# Nanobody substitutions at the surface of a Sulfuricurvum toxin

The target is a toxin from an unclassified Sulfuricurvum, and the sequence used may represent just one of its domains. The binder is a nanobody (VHH) of 118 residues.

Target sequence: MYRWNEDKNSILKATRGYSFEDAVEVLSKEGVVDHYKHPLSDKYPNQYIYVISLGGYIHYIPYVRDGDSIFLKNIIPSRKLHKHYRGNES

Starting nanobody: EVQLVESGGGLVQAGGSLRLSCAASGSISDFDLQRWYRQAPGKQRELVASIIPGGITNYVDSVKGRFTISRDNAENTLYLQMNSLKPEDTAVYYCWDKDGTFGGPAYWGQGTQVTVSS

The two are predicted to dock like this:
């Protein structure tokens, strides 16, 4: 079960034109480009990263586990990751 | 370094079931991305099923509702339960594991043959 902060979701809709619902649809229908533990594990010891293609661009989604639920913290476009995963494919 | 060994392949009649296993040498992390692929004669290797932490699973359309990917962390083993098998499912099946770190390595198993007779 996916959960998130609704105030954050409203900000995403207003500023980026997408939502956590859009991300969940990508996760369910397309899956992930990559997945790994947050690289800054000392600062974020229980955070993990979904890497997805959303609207044709690479985003990453920090999340934490909360019992049987997945709490999605953000949806972040990344030029660096986009070049890494898509720049080598063109 | 992780070594992956598939087992459970064989000959089966259409409509039958098989369970493939992929045992890893060493610990498979809960953070790993794990997949099954298959390659039929004369075709490119294709993704069959994927599982990631959080219980997210994905399947190619042709196996949805028939195949189930799962993992047993205590036994360090990935499974593919294949039900209602069709001759079109005939292929070499490969397990695949990608380390749960950014830029981490990926490993392939040697493959196990599945043959479904009509």
């Amino acid at each position: 079960m996916y959960r998130w902060n609704e105030d954050k979701n409203s900000i995403l809709k207003a500023t980026r034109g997408y939502s956590f619902e859009d991300a969940v649809e990508v996760l369910s229908k397309e899956g992930v480009v990559d997945h790994y533990k947050h690289p800054l594990s000392d600062k974020y010891p229980n955070q993990y990263i979904y890497v997805i293609s959303l609207g044709g661009y690479i985003h990453y989604i920090p999340y934490v586990r909360d019992g049987d639920s997945i709490f999605l913290k953000n949806i972040i476009p990344s030029r660096k990751l986009h070049k890494h995963y898509r720049g080598n494919e063109s | 370094e992780v070594q992956l060994v598939e087992s459970g392949g064989g000959l089966v009649q259409a409509g039958g079931s098989l369970r493939l296993s992929c045992a890893a040498s060493g610990s498979i992390s809960d953070f790993d991305l794990q997949r099954w692929y298959r390659q039929a004669p004369g075709k490119q290797r294709e993704l069959v099923a994927s599982i990631i932490p959080g219980g997210i699973t994905n399947y190619v359309d042709s196996v949805k509702g028939r195949f189930t990917i799962s993992r047993d962390n205590a036994e360090n083993t990935l499974y593919l339960q294949m039900n209602s098998l069709k001759p079109e499912d005939t292929a070499v099946y490969y397990c695949w594991d990608k380390d749960g770190t950014f830029g981490g390595p990926a490993y392939w198993g040697q493959g196990t043959q599945v043959t479904v007779s009509s």

The site centres on a toxin strand running from V33 to K37. A helix and loop spanning L27 to V32 lead into it, while Y48 and Y50 on another strand and a helix bearing L81 and H84 lie nearby. Numbering is sequential along each chain and follows no antibody scheme.

All structures here are models, and every statement about binding is a prediction drawn from them, not a measurement. Each mutant carries substitutions in the nanobody and is built on, and compared with, the best design so far, called the reference.

## 1. P53L + N58Q + F102Y

In CDR2, P53 rests on the toxin's H35 and makes a backbone hydrogen bond to its Y50, while N58 bonds to the backbone of toxin L27 and S28. In CDR3, F102 lies against toxin Y36, L81 and H84. The triple mutant is expected to leave affinity about the same, so the reference stands.

L53 moves to toxin Y48 and R65, and Y102 meets toxin Y36 and P39. Q58 bonds to the backbone of toxin S28 and K29 and touches K29 through G31. Gains and losses may cancel.

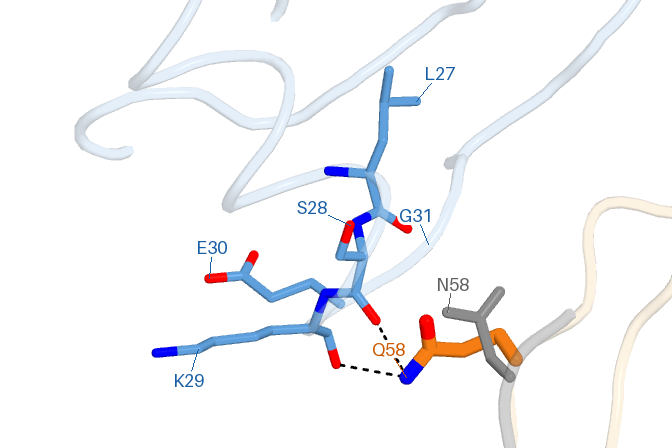
N58Q beside toxin L27 to G31, with the old side chain in gray, the new one in orange and the toxin's residues in blue. Only one of the repeated predictions is pictured each time, with dashes for its possible hydrogen bonds; the text counts only contacts that most of the models share.

## 2. N58Y

Tyrosine replaces N58, whose amide bonds to the backbone of toxin L27 and S28. No appreciable change in affinity is predicted, and the substitution is not kept.

Y58 lies across toxin K29, E30 and G31, while the nanobody's I56 loses touch with toxin Y2. The ring's broad contact plausibly makes up for the missing hydrogen bonds.

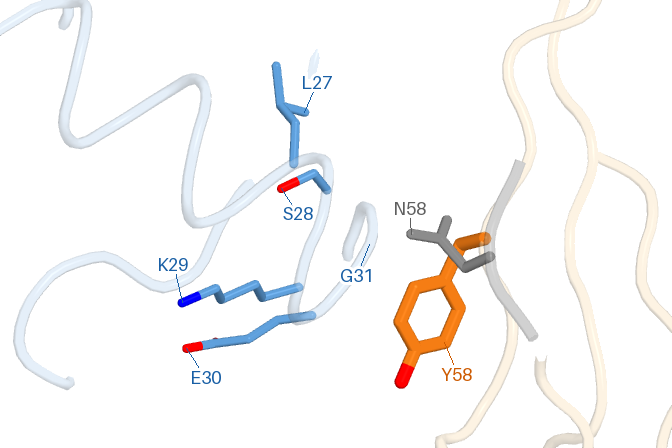
N58Y with toxin L27, S28, K29, E30 and G31.

## 3. F102N

The ring of F102, set against toxin Y36, L81 and H84, gives way to a small amide. This is expected to reduce affinity, and the reference stays.

The mutant cannot be placed reliably on the toxin. Asparagine is probably too short and polar to cover this largely aromatic and aliphatic patch.

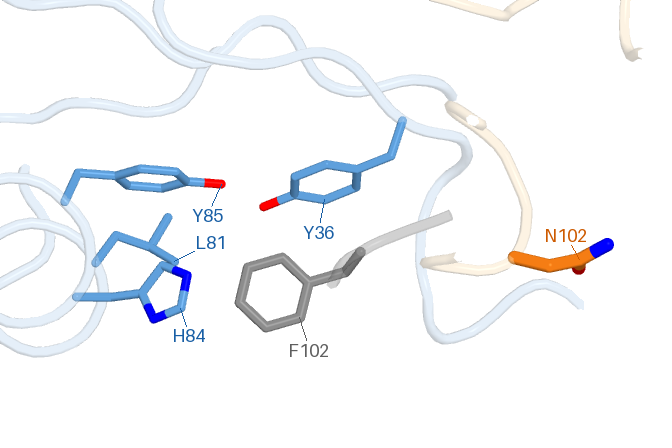
F102N laid onto the reference's pose, with toxin Y36, L81, H84 and Y85.

## 4. K98Q

K98 in CDR3 lies along the toxin's D34 and forms a salt bridge with it. With glutamine here, affinity is expected to fall sharply, so lysine stays.

No dependable model of the complex emerges. Glutamine can hydrogen-bond but is shorter and uncharged, which suggests that the ion pair is an important anchor.

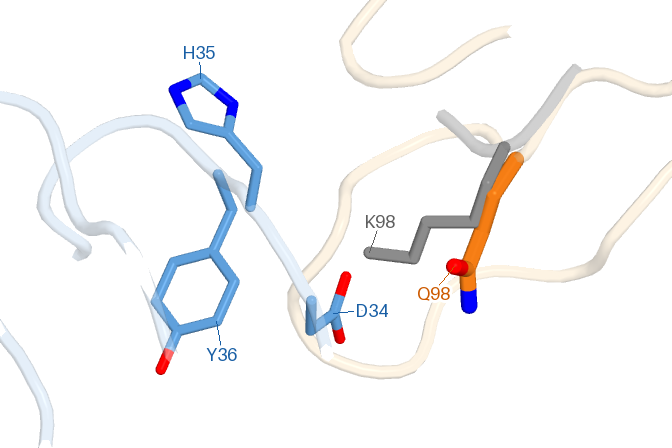
K98Q superimposed on the reference's pose, with toxin D34, H35 and Y36.

## 5. D32L

D32 in CDR1 has no persistent contact with the toxin. Exchanging it for leucine is expected to enhance affinity, and the mutant becomes the reference.

L32 sits against toxin H35, Y36 and Y48 and makes a backbone hydrogen bond to H35. Its neighbour F31 gives up its own bond to that histidine and its contact with Y48, while N58 gains contact with toxin E30. A nonpolar side chain likely settles among these rings more readily than a carboxylate, which is costly to strip of water.

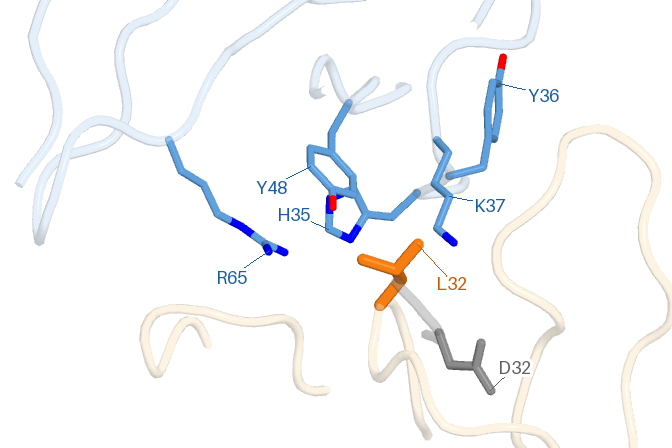
D32L with toxin H35, Y36, K37, Y48 and R65.

## 6. R35S

The nanobody's R35, in CDR1, hydrogen-bonds to the backbone of toxin V32 and V33. Shortening it to serine is expected to reduce affinity, and arginine is retained.

S35 makes no lasting contact, presumably because it cannot reach those backbone groups. Elsewhere, N58 trades its bond to toxin S28 for one to E30, and K98 lies less closely against toxin D34.

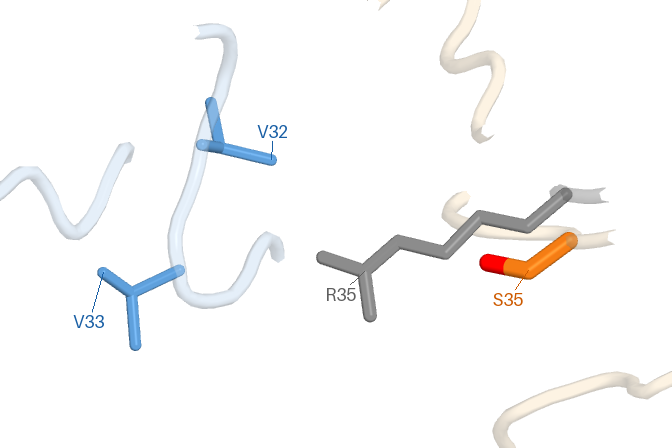
R35S with toxin V32 and V33.

## 7. I52P

Proline replaces I52, a CDR2 residue nestled against toxin V32 and Y50. Lower affinity is predicted, so the reference is unchanged.

P52 only grazes those residues, although P53 gains a backbone hydrogen bond to toxin Y50. That bond apparently cannot offset the lost hydrophobic contact, and consecutive prolines may also constrain the loop.

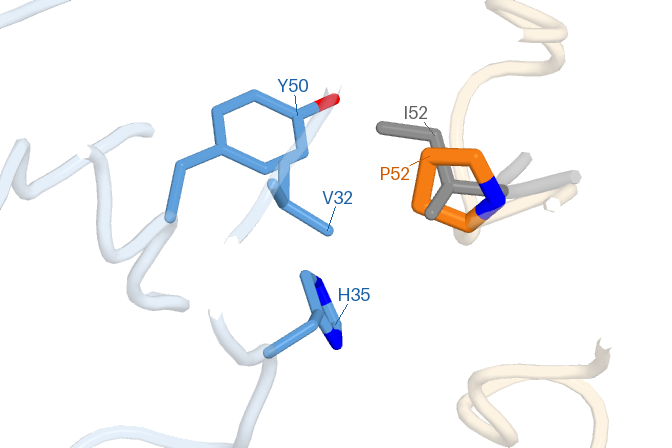
I52P with toxin V32, H35 and Y50.

## 8. N58Y

This substitution returns on the reference carrying L32, where N58 bonds to the backbone of toxin S28 and touches E30 and G31. Affinity is expected to hold roughly steady, and asparagine stays.

Y58 again covers toxin K29, E30 and G31. This helix end seems to accept ring contact and backbone hydrogen bonding about equally.

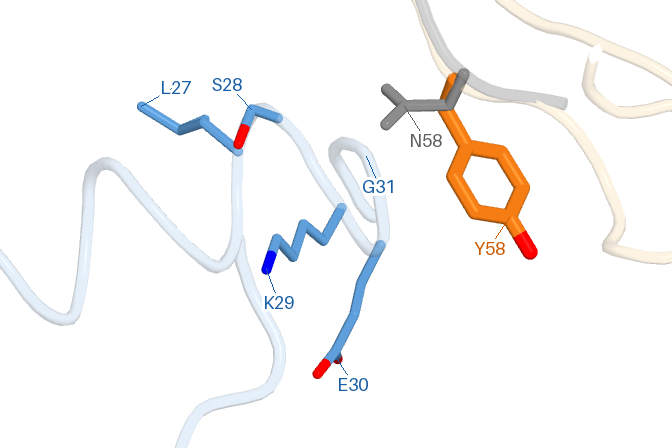
N58Y beside the toxin segment from L27 to G31.

## 9. G103L

G103 in CDR3 has no side chain and no regular contact with the toxin. Leucine at this position is expected to enhance affinity, making this mutant the new reference.

L103 rests on toxin H84, while the adjacent F102 leaves that histidine and picks up toxin P39. I56 loses its contact with toxin Y2. The benefit probably comes from CDR3 spreading over more of the surface.

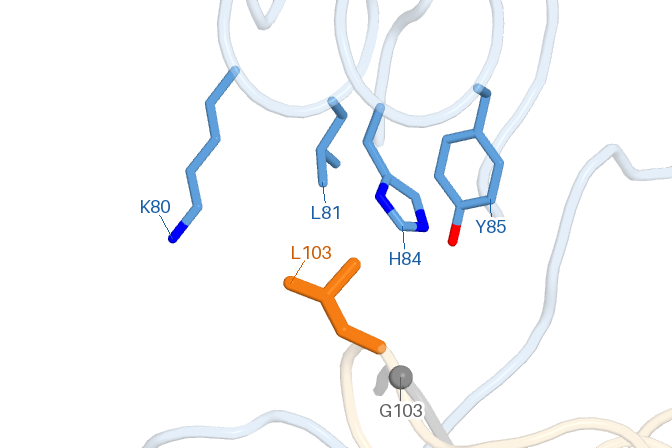
G103L with toxin K80, L81, H84 and Y85.

## 10. I28T + G54L + F102Y

Neither I28 in CDR1 nor G54 in CDR2 consistently touches the toxin, whereas F102 lies against toxin Y36, P39 and L81. Together the substitutions are expected to enhance affinity, and all three are carried forward.

T28 remains out of contact, but L54 reaches toxin I70. Y102 preserves the ring's contacts and adds a hydrogen bond to toxin K80. Either new interaction could help, and the individual contributions cannot be separated.

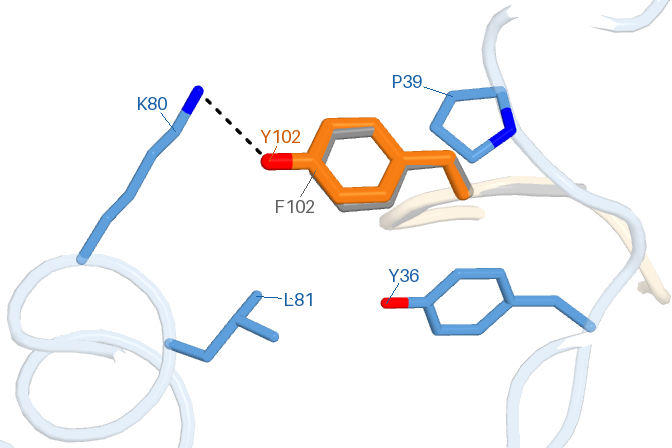
F102Y with toxin Y36, P39, K80 and L81.

## 11. L32D + P53D + N58Y

L32 engages toxin H35, Y36 and Y48, and P53 rests on the same histidine. N58 bonds to the backbone of toxin L27, S28 and G31 and touches E30 and G31. The combination is expected to reduce affinity greatly and is set aside.

Neither aspartate holds a contact, while Y58 lies over toxin K29 through G31. Since N58Y alone was neutral on earlier references, the aspartates are the likelier cause, putting charge where nonpolar groups met toxin H35.

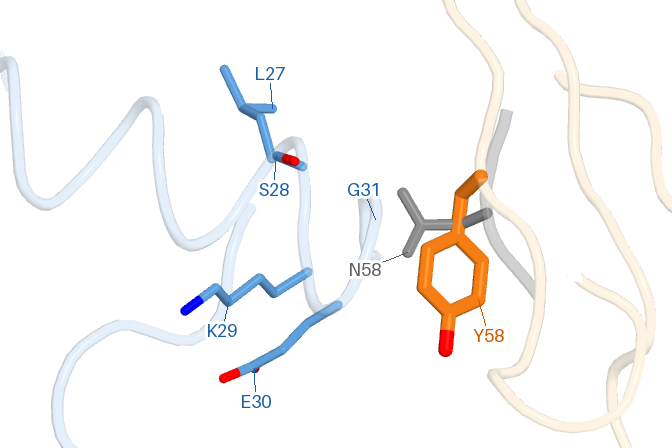
N58Y shown with toxin residues L27 through G31.

## 12. T57I

T57 in CDR2, which only brushes toxin S28, becomes isoleucine. The expected effect is reduced affinity, and threonine is kept.

I57 finds no stable partner. I56 gains contact with toxin L27 and Y50, but P53, L54 and N58 lose theirs with toxin H35, I70 and E30, respectively. The effect may therefore be indirect, arising from a shift in the loop.

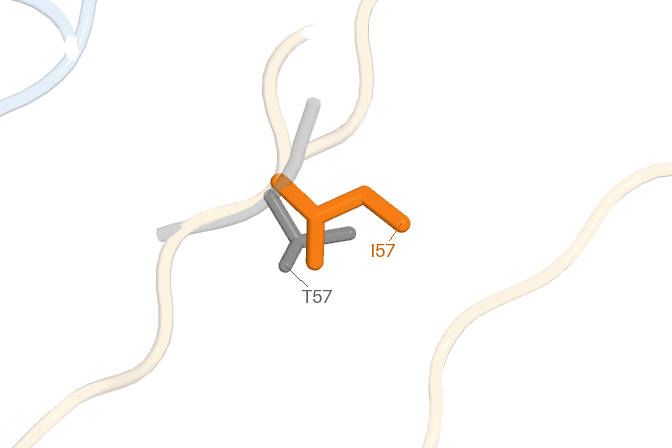
T57I, with no toxin residue near enough to be drawn.

## 13. R35H + N58S + Y102W

R35 bonds to the backbone of toxin V32 and V33, and N58 to that of toxin L27, S28 and G31. Y102 lies against toxin Y36, P39 and L81 and bonds to K80. A steep drop in affinity is predicted for this mutant, which is not adopted.

The new histidine makes no sustained contact, and S58 merely skims toxin E30 and G31. W102 keeps toxin Y36 and L81 but loses P39 and K80, while L32 gains toxin K37. Hydrogen bonds vanish at all three substituted positions, so the cost may be shared.

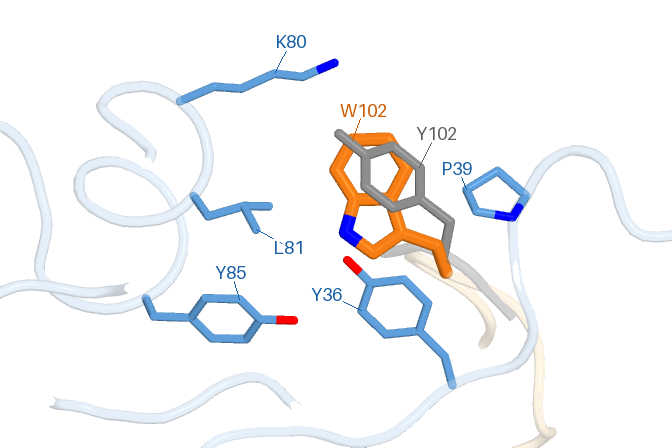
Y102W with toxin Y36, P39, K80, L81 and Y85.

## 14. L33K

L33 in CDR1 sits against toxin V32 and D34. Lysine here is expected to reduce affinity markedly, so leucine remains.

The model gives no trustworthy placement. Although toxin D34 offers an opposite charge, the nanobody's K98 already pairs with it. Another lysine may bury an unpaired charge while sacrificing leucine's fit against the valine.

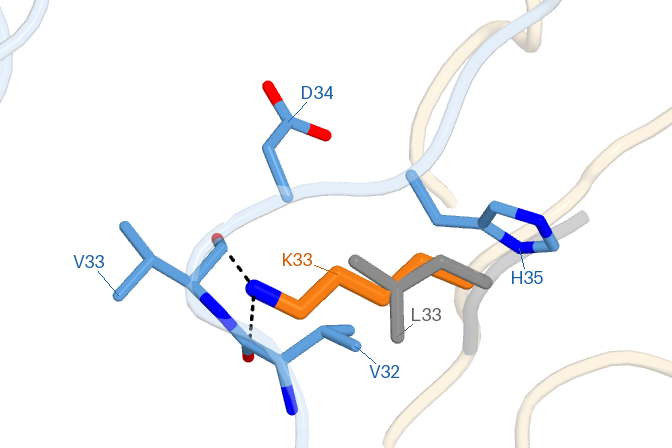
L33K with toxin V32, V33, D34 and H35.

## 15. L32R + K98Y + Y102E

L32 contacts toxin H35, Y36 and Y48, K98 pairs with toxin D34, and Y102 meets toxin Y36, P39, K80 and L81. Replacing all three is expected to reduce affinity severely, and the reference holds.

The binding geometry becomes uncertain. The mutant removes the salt bridge and introduces charges at two largely nonpolar contacts. Earlier single substitutions show that each position is sensitive, but none can be singled out here.

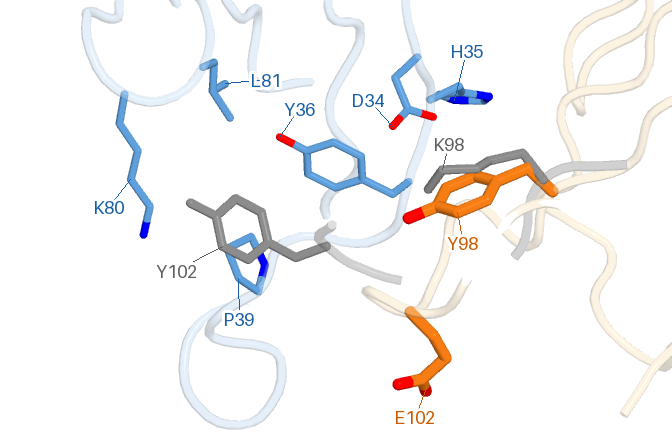
Y102E and K98Y laid onto the reference's pose, with toxin D34, H35, Y36, P39, K80 and L81.

## 16. G100M

G100 in CDR3 forms a backbone-to-backbone hydrogen bond with toxin K37. Methionine is predicted to bring a large loss of affinity, and glycine is retained.

No convincing arrangement of the complex is found. Glycine probably permits a close approach to the strand, or a loop conformation, that methionine cannot accommodate.

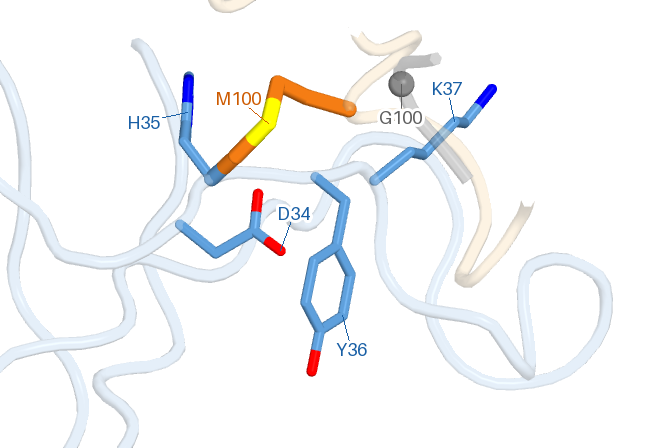
G100M with toxin D34, H35, Y36 and K37.

## 17. L32D + I52L + L54G

L32 lies against toxin H35, Y36 and Y48, I52 against toxin V32 and Y50, and L54 against toxin I70. This mutant is expected to reduce affinity substantially and does not replace the reference.

D32 is disengaged, and F31 resumes its backbone bond to toxin H35 and its contact with Y48. L52 keeps toxin V32 but swaps Y50 for H35, while G54 only just reaches toxin R65. Undoing D32L likely contributes, though the CDR2 substitutions may add to the loss.

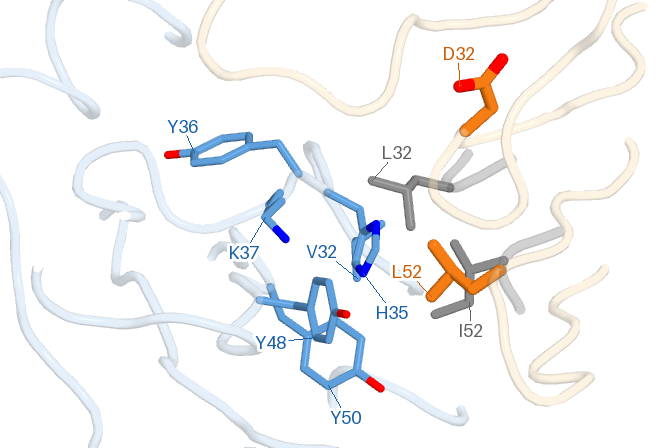
I52L and L32D with toxin V32, H35, Y36, K37, Y48 and Y50.

## The resulting design and what the toxin asks of a binder

The best design is mutant 10, which differs from the start by I28T + D32L + G54L + F102Y + G103L. Its interface is modelled with confidence, and its predicted affinity is far higher than the starting nanobody's.

Final sequence: EVQLVESGGGLVQAGGSLRLSCAASGSTSDFLLQRWYRQAPGKQRELVASIIPLGITNYVDSVKGRFTISRDNAENTLYLQMNSLKPEDTAVYYCWDKDGTYLGPAYWGQGTQVTVSS

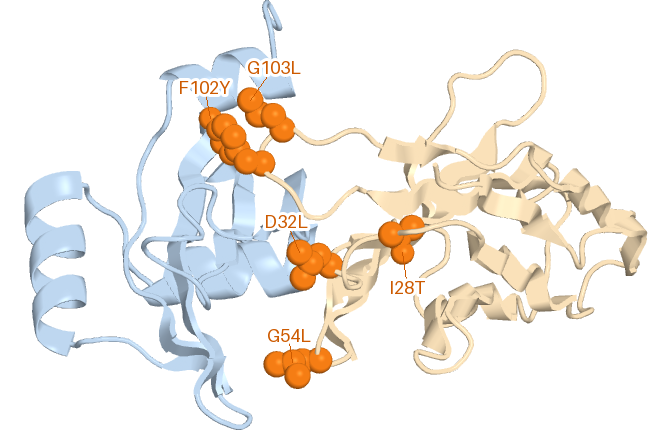
The final complex, with the toxin in pale blue, the nanobody in pale orange and the side chains that differ from the start as orange spheres.

The predictions favor a binder that grips the toxin's V32 to K37 segment with specific polar interactions. These come from a long hydrogen-bond donor such as R35 for the toxin backbone, a positive K98 for toxin D34, and G100 for a close approach to toxin K37.

Around these anchors, the predictions favor nonpolar side chains: L32 among toxin H35, Y36 and Y48, L33 and I52 against toxin V32, and L103 on toxin H84. Position 102 suits phenylalanine or tyrosine, covering toxin Y36 and L81. L54 and the hydroxyl of Y102 add contacts, though their benefit is seen only in combination. Position 58 is more tolerant, accepting asparagine or tyrosine.

The models advise against charge at nanobody positions 32 and 33, removing the charge at 98, a short side chain at 35 or 102, proline at 52, isoleucine at 57 and bulk at 100.